# Reviewing a minibinder against a CENP-V/GFA domain protein

This site asks a small helical binder to cover two kinds of chemistry at once. The target, a CENP-V/GFA domain-containing protein from Alphaproteobacteria, presents nonpolar side chains on its strands, bordered by loops rich in amides, hydroxyls and backbone groups. Burying the former is generally favorable, while burying the latter is costly unless they find hydrogen-bond partners.

Target sequence: MPKFSGSCLCGKIKLRGNGNINVSPNCHCADCRRATGAVYATMLFITEDQVEIEGTPSTFHHKSDRGSDMEKCFCSNCGSQVFGRNSSRPGILSLRAGIIDQTELINPTVNVFLSSKVTSTPINNQLPAYDKMPN

Starting binder, 85 residues: GGFSDEEFLSIQIKALRILLKRSGNDMTEEEVRKWVEEKGLSADEVMGMIYYLMFDPDMTAEDFKEVNKFLDELRELAKKKAEQQ

Structure prediction before any mutation:
């Protein structure tokens, strides 16, 4: 049995994961806000070989501010974003936390790009927070 | 807080060492521990660094998996400590 499962809104894309989720950033950058339509994005990091994907996501390709090749994968029928890839972290998926069925596994671990945070967005001040990459 | 700092710290140092090596800081476990102690970092601050450095780019899937094994160990240790209470 998989440790977790998830789907897009319409169910045409499903995923099953067999790994633990230990790293979950809240990303406040503008790209994440625009891509999701939410004021920040919560992601769950996992290696690709620990996730099985059913269905065929569509992909939007773009560059990050640092020049990395980015992929935002979504359901073309319902619009749900399901995961992303970053060429600077090959083999690691950033799952969209909101599609995961086992919501007790959604435990953000860090806030990143805090300089881009929407002022009215509350955050858990007990989490580590960073404006940009560490020294 | 709440659990043995040394048992958690020992595992945290192993994870942090891997991540610091990828950032160009090739230190032994003893050197990493000494650095953490000299900086006066709390257990929460060390965990914050680990989470942030795992977000950092230029990480291989192999290193990510290895650090995750240590994070799994920390999770299991926390469960054991909670059961003892």
């Amino acid at each position: 049995m998989p440790k977790f499962s998830g789907s897009c809104l319409c169910g045409k894309i499903k995923l099953r994961g067999n790994g633990n989720i230990n790293v979950s950033p809240n990303c406040h950058c503008a790209d994440c806000r625009r891509a999701t339509g939410a004021v920040y994005a919560t992601m769950l990091f996992i290696t690709e070989d620990q996730v099985e994907i059913e269905g065929t996501p569509s992909t939007f390709h773009h560059k990050s501010d640092r020049g990395s090749d980015m992929e935002k994968c979504f359901c073309s029928n319902c619009g749900s974003q399901v995961f992303g890839r970053n060429s600077s972290r090959p083999g690691i998926l950033s799952l969209r936390a909101g599609i995961i069925d086992q919501t007790e596994l959604i435990n953000p671990t860090v806030n990143v790009f805090l300089s881009s945070k929407v002022t009215s967005t509350p955050i858990n001040n007990q989490l580590p927070a960073y404006d940009k990459m560490p020294n | 807080g709440g659990f043995s700092d040394e048992e958690f710290l020992s595992i945290q140092i192993k994870a942090l060492r891997i991540l610091l090596k990828r950032s160009g800081n090739d230190m032994t476990e003893e050197e990493v521990r000494k650095w953490v102690e000299e900086k006066g970092l709390s257990a929460d601050e060390v965990m914050g660094m680990i989470y942030y450095l795992m977000f950092d780019p230029d990480m291989t899937a192999e290193d990510f998996k290895e650090v995750n094994k240590f994070l799994d160990e920390l999770r299991e240790l926390a469960k054991k400590k909670a059961e003892q209470q």

All structures and binding effects here are predicted, and none has been measured. The binder meets the target mainly through its third and fourth helices. Each variant is built on and compared with the template, the best design up to that point.

## 1. Y51Q/A61V

The binder's Tyr51, in helix 3, rests against target Thr109 and Val110. Its Ala61, in helix 4, only grazes target Thr47, Pro90 and Gly91. In the computational screen, Y51Q/A61V is predicted to strengthen binding, and it becomes the template.

Gln51 hydrogen-bonds to target Thr109 and the backbone of Asn22, while Val61 settles against Thr47. Either the new polar bonds or the fuller packing could be responsible, and this variant alone cannot separate them.

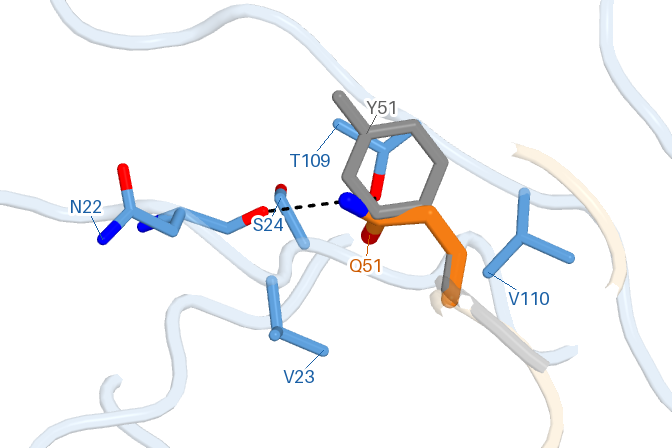
Y51Q beside target Asn22, Thr109 and Val110, with the old side chain gray, the new one orange and the target's residues blue. The close-ups each come from a single predicted structure, whose polar contacts are dashed; a bond that most other predictions lack is treated as absent in the text.

## 2. Q51Y

This edit restores the binder's tyrosine in place of Gln51, which bridges target Asn22 and Thr109. Scored against the target, Q51Y gives about the same predicted affinity, so the template keeps Gln51.

Tyr51 gives up the hydrogen bonds and again lies against target Thr109 and Val110, apparently an even exchange. Because this variant differs from the start only by A61V, the valine is the likelier source of the earlier gain.

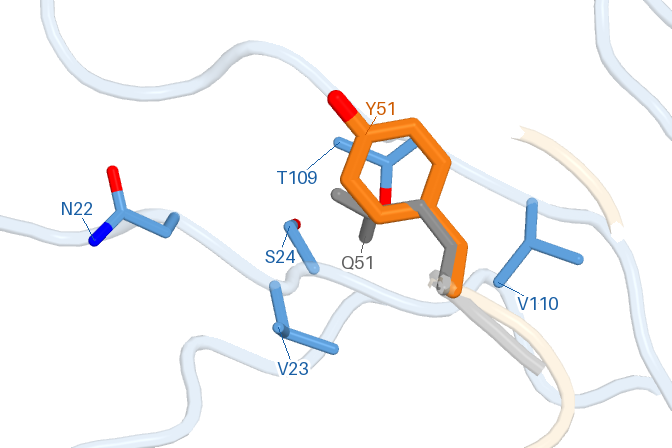
Q51Y with target Asn22, Thr109 and Val110.

## 3. L71T

The binder's Leu71, in helix 4, leans on target Asn22. Should L71T be adopted, the target is expected to be held more weakly, so Leu71 stays.

Thr71 still reaches Asn22, so no lost partner explains the result. Leucine's shape may cover the asparagine better, and threonine, branched close to the backbone, is generally less suited to a helix.

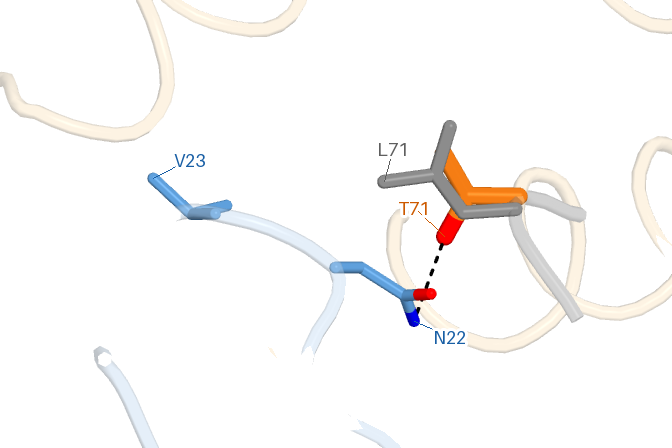
L71T with target Asn22 and Val23.

## 4. D56E/F64Y

The binder's Asp56, at the end of helix 3, brushes target Arg89 and Met133. Its Phe64, in helix 4, covers target Phe45, Ile46, Thr47 and Ile92. The D56E/F64Y variant is predicted to bind about as tightly as the template, which is retained.

Tyr64 keeps these partners except Ile46, suggesting that the patch tolerates a hydroxyl on the ring. Glu56 forms a salt bridge with Arg66, and the binder's Met59 gains a backbone hydrogen bond with target Ser88, without a net benefit.

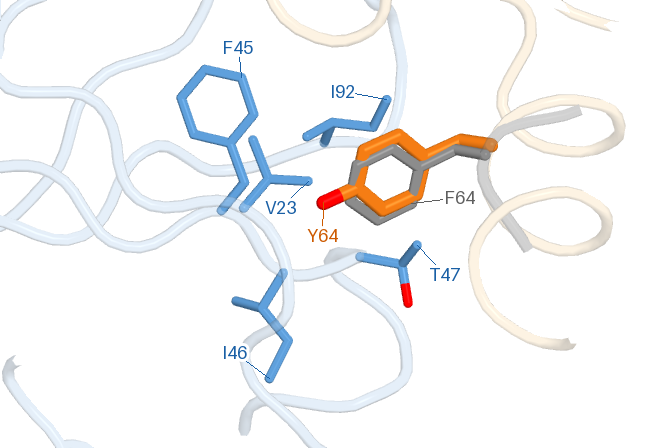
F64Y with target Phe45, Ile46, Thr47 and Ile92.

## 5. F55Q/P57R/K65A

The binder's Phe55, in helix 3, sits among target Pro25, Phe45, Val112 and Phe113, and its backbone bonds to Arg89. Pro57, in the binder's following loop, touches target Met133. Lys65, in helix 4, lies along target Thr47 and pairs with Asp49. Following F55Q/P57R/K65A, the complex shows severely impaired predicted binding, and the edits are dropped.

The binder can no longer be placed reliably. An amide in a nonpolar pocket, a loosened loop and a deleted salt bridge are all plausible causes, and none is isolated.

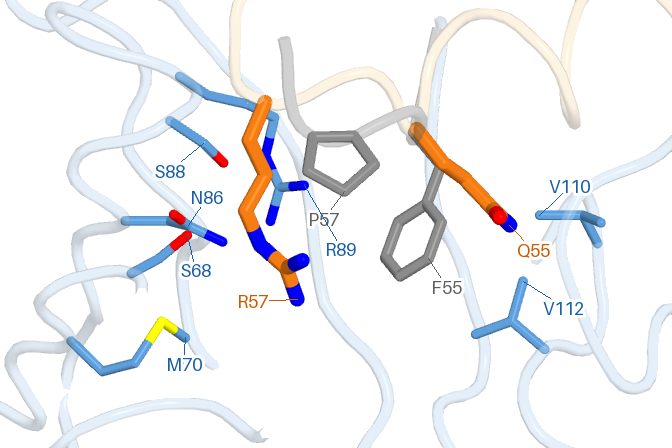
F55Q/P57R laid onto the template's pose, near target Ser88, Arg89, Val110 and Val112.

## 6. Q51I/M59F

The binder's Gln51 bonds to target Asn22 and Thr109, and its loop residue Met59 rests on target Arg89. The thing to know about Q51I/M59F is that it weakens the modelled interaction, leaving the template in place.

Ile51 contacts target Thr109 and Val110, while Phe59 merely skims Ser88, and the binder's Phe55 loses target Val112. Tyrosine manages without the glutamine's hydrogen bonds, so their loss is an incomplete explanation. Isoleucine's shape or the poorer fit at position 59 may matter more.

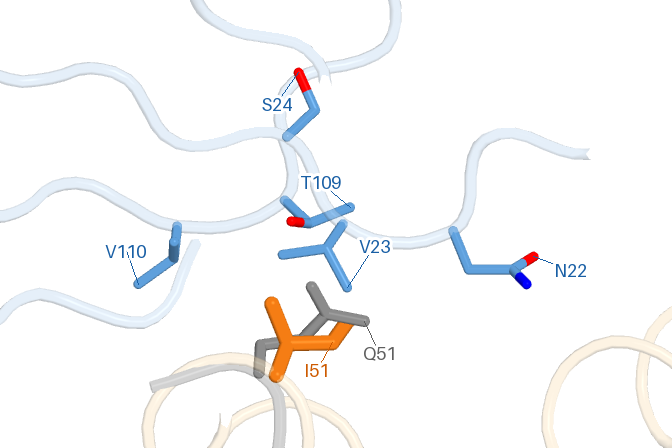
Q51I with target Asn22, Thr109 and Val110.

## 7. Q51N/F64L/D72N

These edits shorten the binder's Gln51, which links target Asn22 and Thr109, and remove its Phe64 ring from the patch around target Phe45. They also neutralize Asp72, a helix 4 residue bonded to target Asn20 and Asn22. In the screen, Q51N/F64L/D72N is predicted to weaken binding sharply and is set aside.

No trustworthy arrangement of the complex emerges. Although each edit looks conservative, together they alter reach, ring surface and charge, which may unsettle several anchors at once.

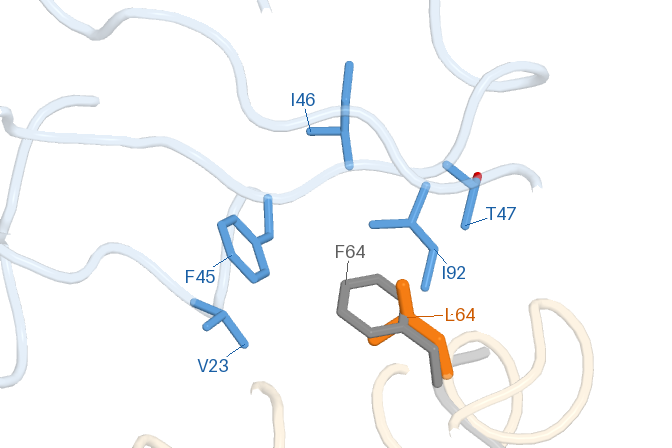
F64L with target Phe45, Ile46, Thr47 and Ile92.

## 8. Y52F/R75Y

The binder's Tyr52, in helix 3, nestles among target Val112, Tyr130, Lys132, Met133 and Pro134, bonding to the backbone of Lys132 and Met133. Its Arg75, in helix 4, lies against target Asn20 and bonds to Asn22 and the Ile21 backbone. Variant Y52F/R75Y shows a computed loss in affinity and is not carried forward.

Phe52 preserves the packing but has no hydroxyl for the backbone bonds. Tyr75 makes only glancing contact with target Asn20. Lost hydrogen bonds probably account for the decline, though the share of each edit is unknown.

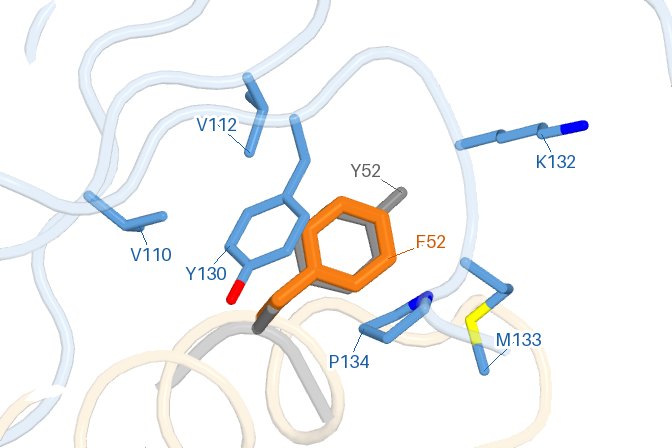
Y52F with target Val112, Tyr130, Lys132, Met133 and Pro134.

## 9. D58Y/L71I/R75Y

The binder's loop residue Asp58 lies at the fringe of target Ser88. Its Leu71 covers target Asn22, and its Arg75 bonds to Asn22 and the Ile21 backbone. With D58Y/L71I/R75Y, the target is expected to be held more weakly, so the template stands.

Tyr58 remains marginal, Ile71 still meets target Asn22, and Tyr75 hardly reaches it. Both variants carrying R75Y fare worse, consistent with this loop preferring arginine's long, flexible donor, although neither tests that edit alone.

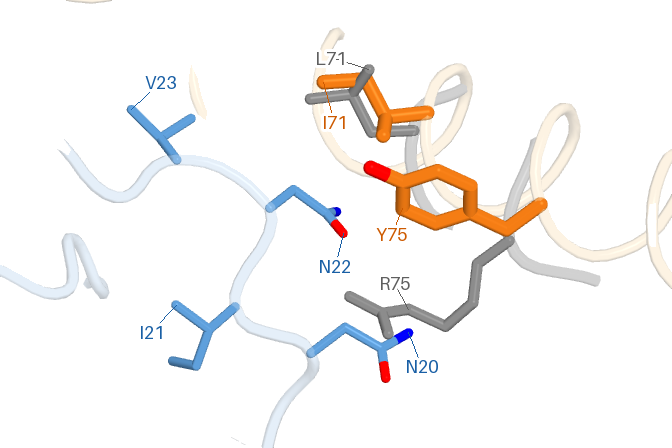
R75Y and L71I with target Asn20, Ile21, Asn22 and Val23.

## 10. L71F

Here a ring replaces the binder's Leu71 against target Asn22. The L71F variant is predicted to bind less tightly than the template and is not kept.

Phe71 maintains the contact, but the binder's Asp72 loses its bond to target Asn22, and its Arg75 loses the Ile21 backbone. The ring may disturb its polar neighbors. With smaller and larger replacements both unfavorable, shape seems to matter more than bulk.

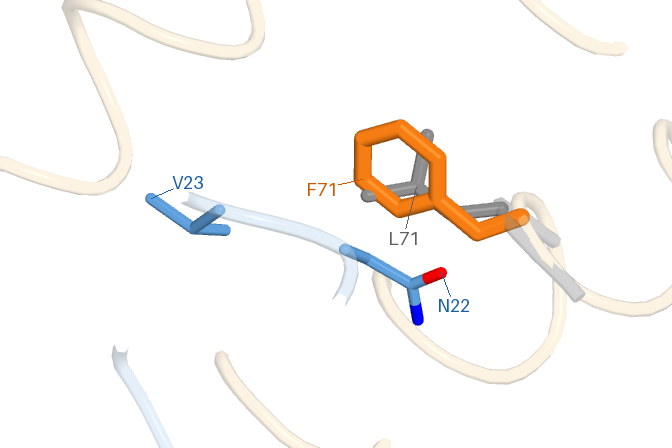
L71F with target Asn22 and Val23.

## 11. F64L

This edit alone replaces the binder's Phe64, which spans target Phe45, Ile46, Thr47 and Ile92. Following F64L, the modelled complex shows impaired binding, and Phe64 remains.

Leu64 retains target Thr47 and Ile92 but falls short of Phe45 and Ile46. Given that tyrosine is tolerated, the patch probably needs a ring's reach and flat face. The decline is milder than in variant 7, implying that the other edits there contribute.

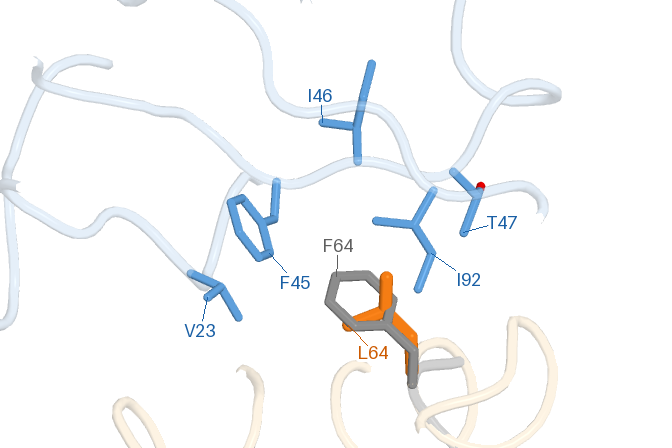
F64L on its own, with target Phe45, Ile46, Thr47 and Ile92.

## 12. Q51V/N68T/D72T

The binder's Gln51, Asn68 and Asp72 all hydrogen-bond to target Asn22, the latter two from helix 4. Gln51 also bonds to target Thr109, and Asp72 to Asn20. Q51V/N68T/D72T greatly weakens the predicted interaction and is discarded.

The binder's position becomes too uncertain for contacts to be read. Short, branched side chains may be unable to rebuild the network around target Asn22, and they may also destabilize the helices.

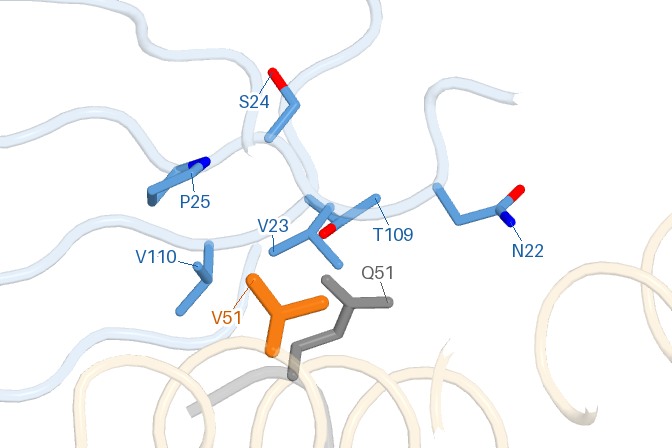
Q51V with target Asn22, Val23, Thr109 and Val110.

## 13. V61F/L71M

In helix 4, the binder's Val61 sits against target Thr47 and its Leu71 against target Asn22. The screen predicts that V61F/L71M weakens binding substantially, so the template is unchanged.

Phe61 touches target Thr47 and Gly91, and Met71 keeps Asn22. Elsewhere, the binder's Gly48 loses its backbone bond to target Tyr130, Gln51 its bond to target Thr109, and Lys65 its contact with target Thr47. Such scattered losses suggest that the binder shifts, perhaps wedged by the ring, though Met71 may contribute.

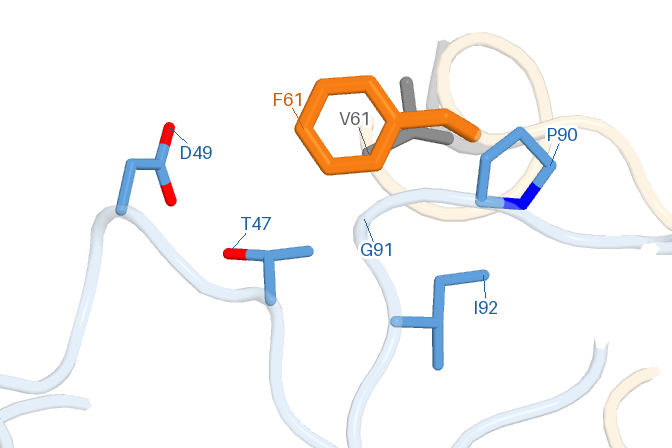
V61F with target Thr47, Asp49, Pro90, Gly91 and Ile92.

## 14. Y52W/F64D

The binder's Tyr52 touches target Val112 and bonds to the backbone of the target's C-terminal loop, while its Phe64 covers the patch around target Phe45. Scored against the target, Y52W/F64D gives a predicted loss in affinity and is left behind.

Trp52 stays against the loop but loses those bonds and Val112. Asp64 bonds to target Thr47 and touches Ile92, abandoning Phe45 and Ile46, and the binder's Lys65 slips off Thr47. New links from the binder's Asp56 to Arg66 and from its Met59 to target Ser88 apparently cannot offset the lost aromatic packing and loop bonds.

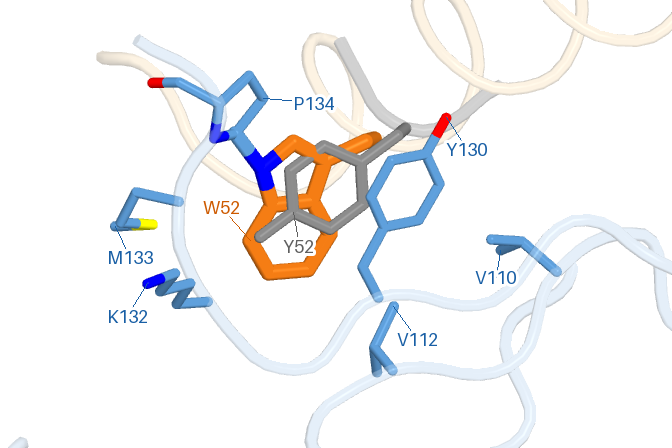
Y52W with target Val112, Tyr130, Lys132, Met133 and Pro134.

## 15. M49R

The binder's Met49, in helix 3, makes only faint contact with target Tyr130. Should M49R be adopted, the target is expected to be held more tightly, and this variant becomes the template.

Arg49 lies along target Met133 and Pro134 and bonds to the backbone of Pro134 and Asn135. The binder's Lys39 now meets target Asn135, its Leu53 meets target Met133, and its Asp56 pairs with Arg66. In exchange, binder Gly48 releases target Tyr130, and binder Tyr52 loses target Pro134 and its bond to Met133. Arginine plausibly suits this tail because its long stem offers packing and its tip donates to exposed carbonyls.

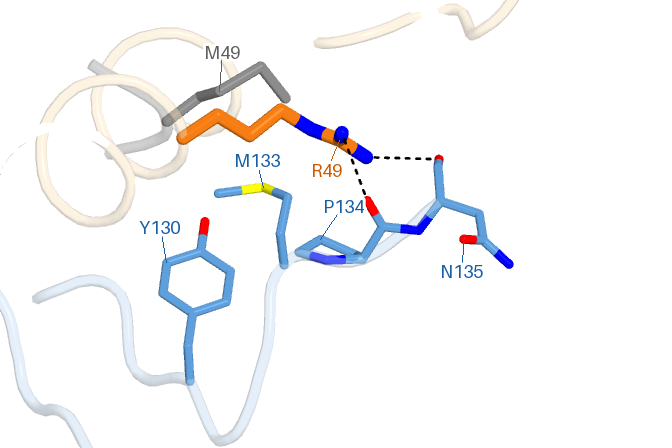
M49R with target Tyr130, Met133, Pro134 and Asn135.

## 16. F55V/D56V/D58P

The binder's Phe55 now contacts target Pro25, Val112 and Phe113, with its backbone bonded to Arg89. Its Asp56 and Asp58 both form salt bridges with Arg66. The F55V/D56V/D58P variant is predicted to bind more tightly than the template and replaces it.

Val55 fits against target Pro25, Phe45 and Val112 and keeps the Arg89 bond. Val56 covers target Val112 and Phe113 and also bonds to Arg89 through its backbone, while Pro58 rests on Ser88. The binder's Arg49 gains a backbone bond to target Tyr130 and its Phe64 regains target Ile46, although its Tyr52 leaves target Val112. Paired valines may fill the pocket better than a single ring, and proline may stiffen the loop, but no edit can be credited individually.

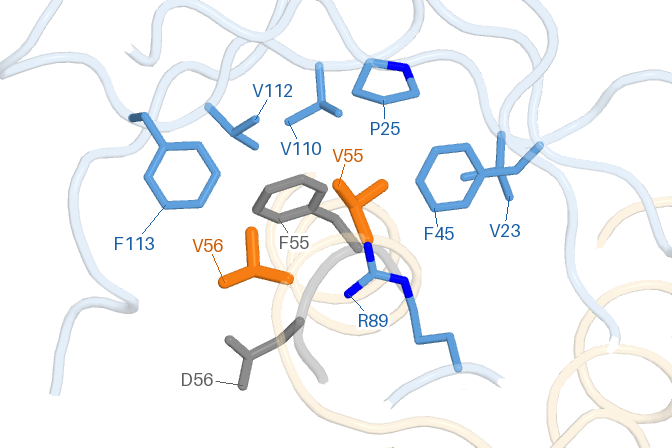
F55V and D56V with target Pro25, Phe45, Arg89, Val112 and Phe113.

## What this target wants from a binder

The best design overall carries M49R/Y51Q/F55V/D56V/D58P/A61V. It is predicted to bind far better than the start, with a confidently modelled interface.

Final binder: GGFSDEEFLSIQIKALRILLKRSGNDMTEEEVRKWVEEKGLSADEVMGRIQYLMVVPPMTVEDFKEVNKFLDELRELAKKKAEQQ

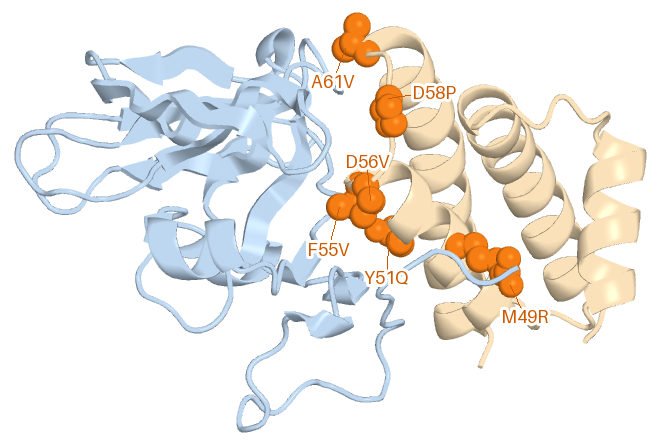
The final complex, with the target pale blue, the binder pale orange and side chains that differ from the start shown as orange spheres.

At the center, the predictions favor nonpolar side chains of matched size. Binder position 64 takes an aromatic ring over target Phe45 and Ile92, and position 61 a compact valine against target Thr47. Valines at 55 and 56, introduced together with Pro58, cover the pocket formed by target Pro25, Phe45, Val112 and Phe113.

At the edges, the predictions favor polar groups that reach the loops. The binder's Arg49 and Tyr52 engage the target's C-terminal tail, and position 51 accepts glutamine or tyrosine. Its Asn68, Asp72 and Arg75 bond to the target's Asn20–Asn22 loop, with Leu71 alongside, and its Lys65 pairs with target Asp49. Support for keeping residues 52, 65, 68, 72 and 75 comes from their contacts and from combined edits only.

The clearest edits to avoid are leucine at binder position 64 and threonine or phenylalanine at 71. Combined edits also argue against a bulky ring at 61, a polar side chain at 55, a charge at 64, and stripping hydrogen-bonding groups from the residues that face the target's loops.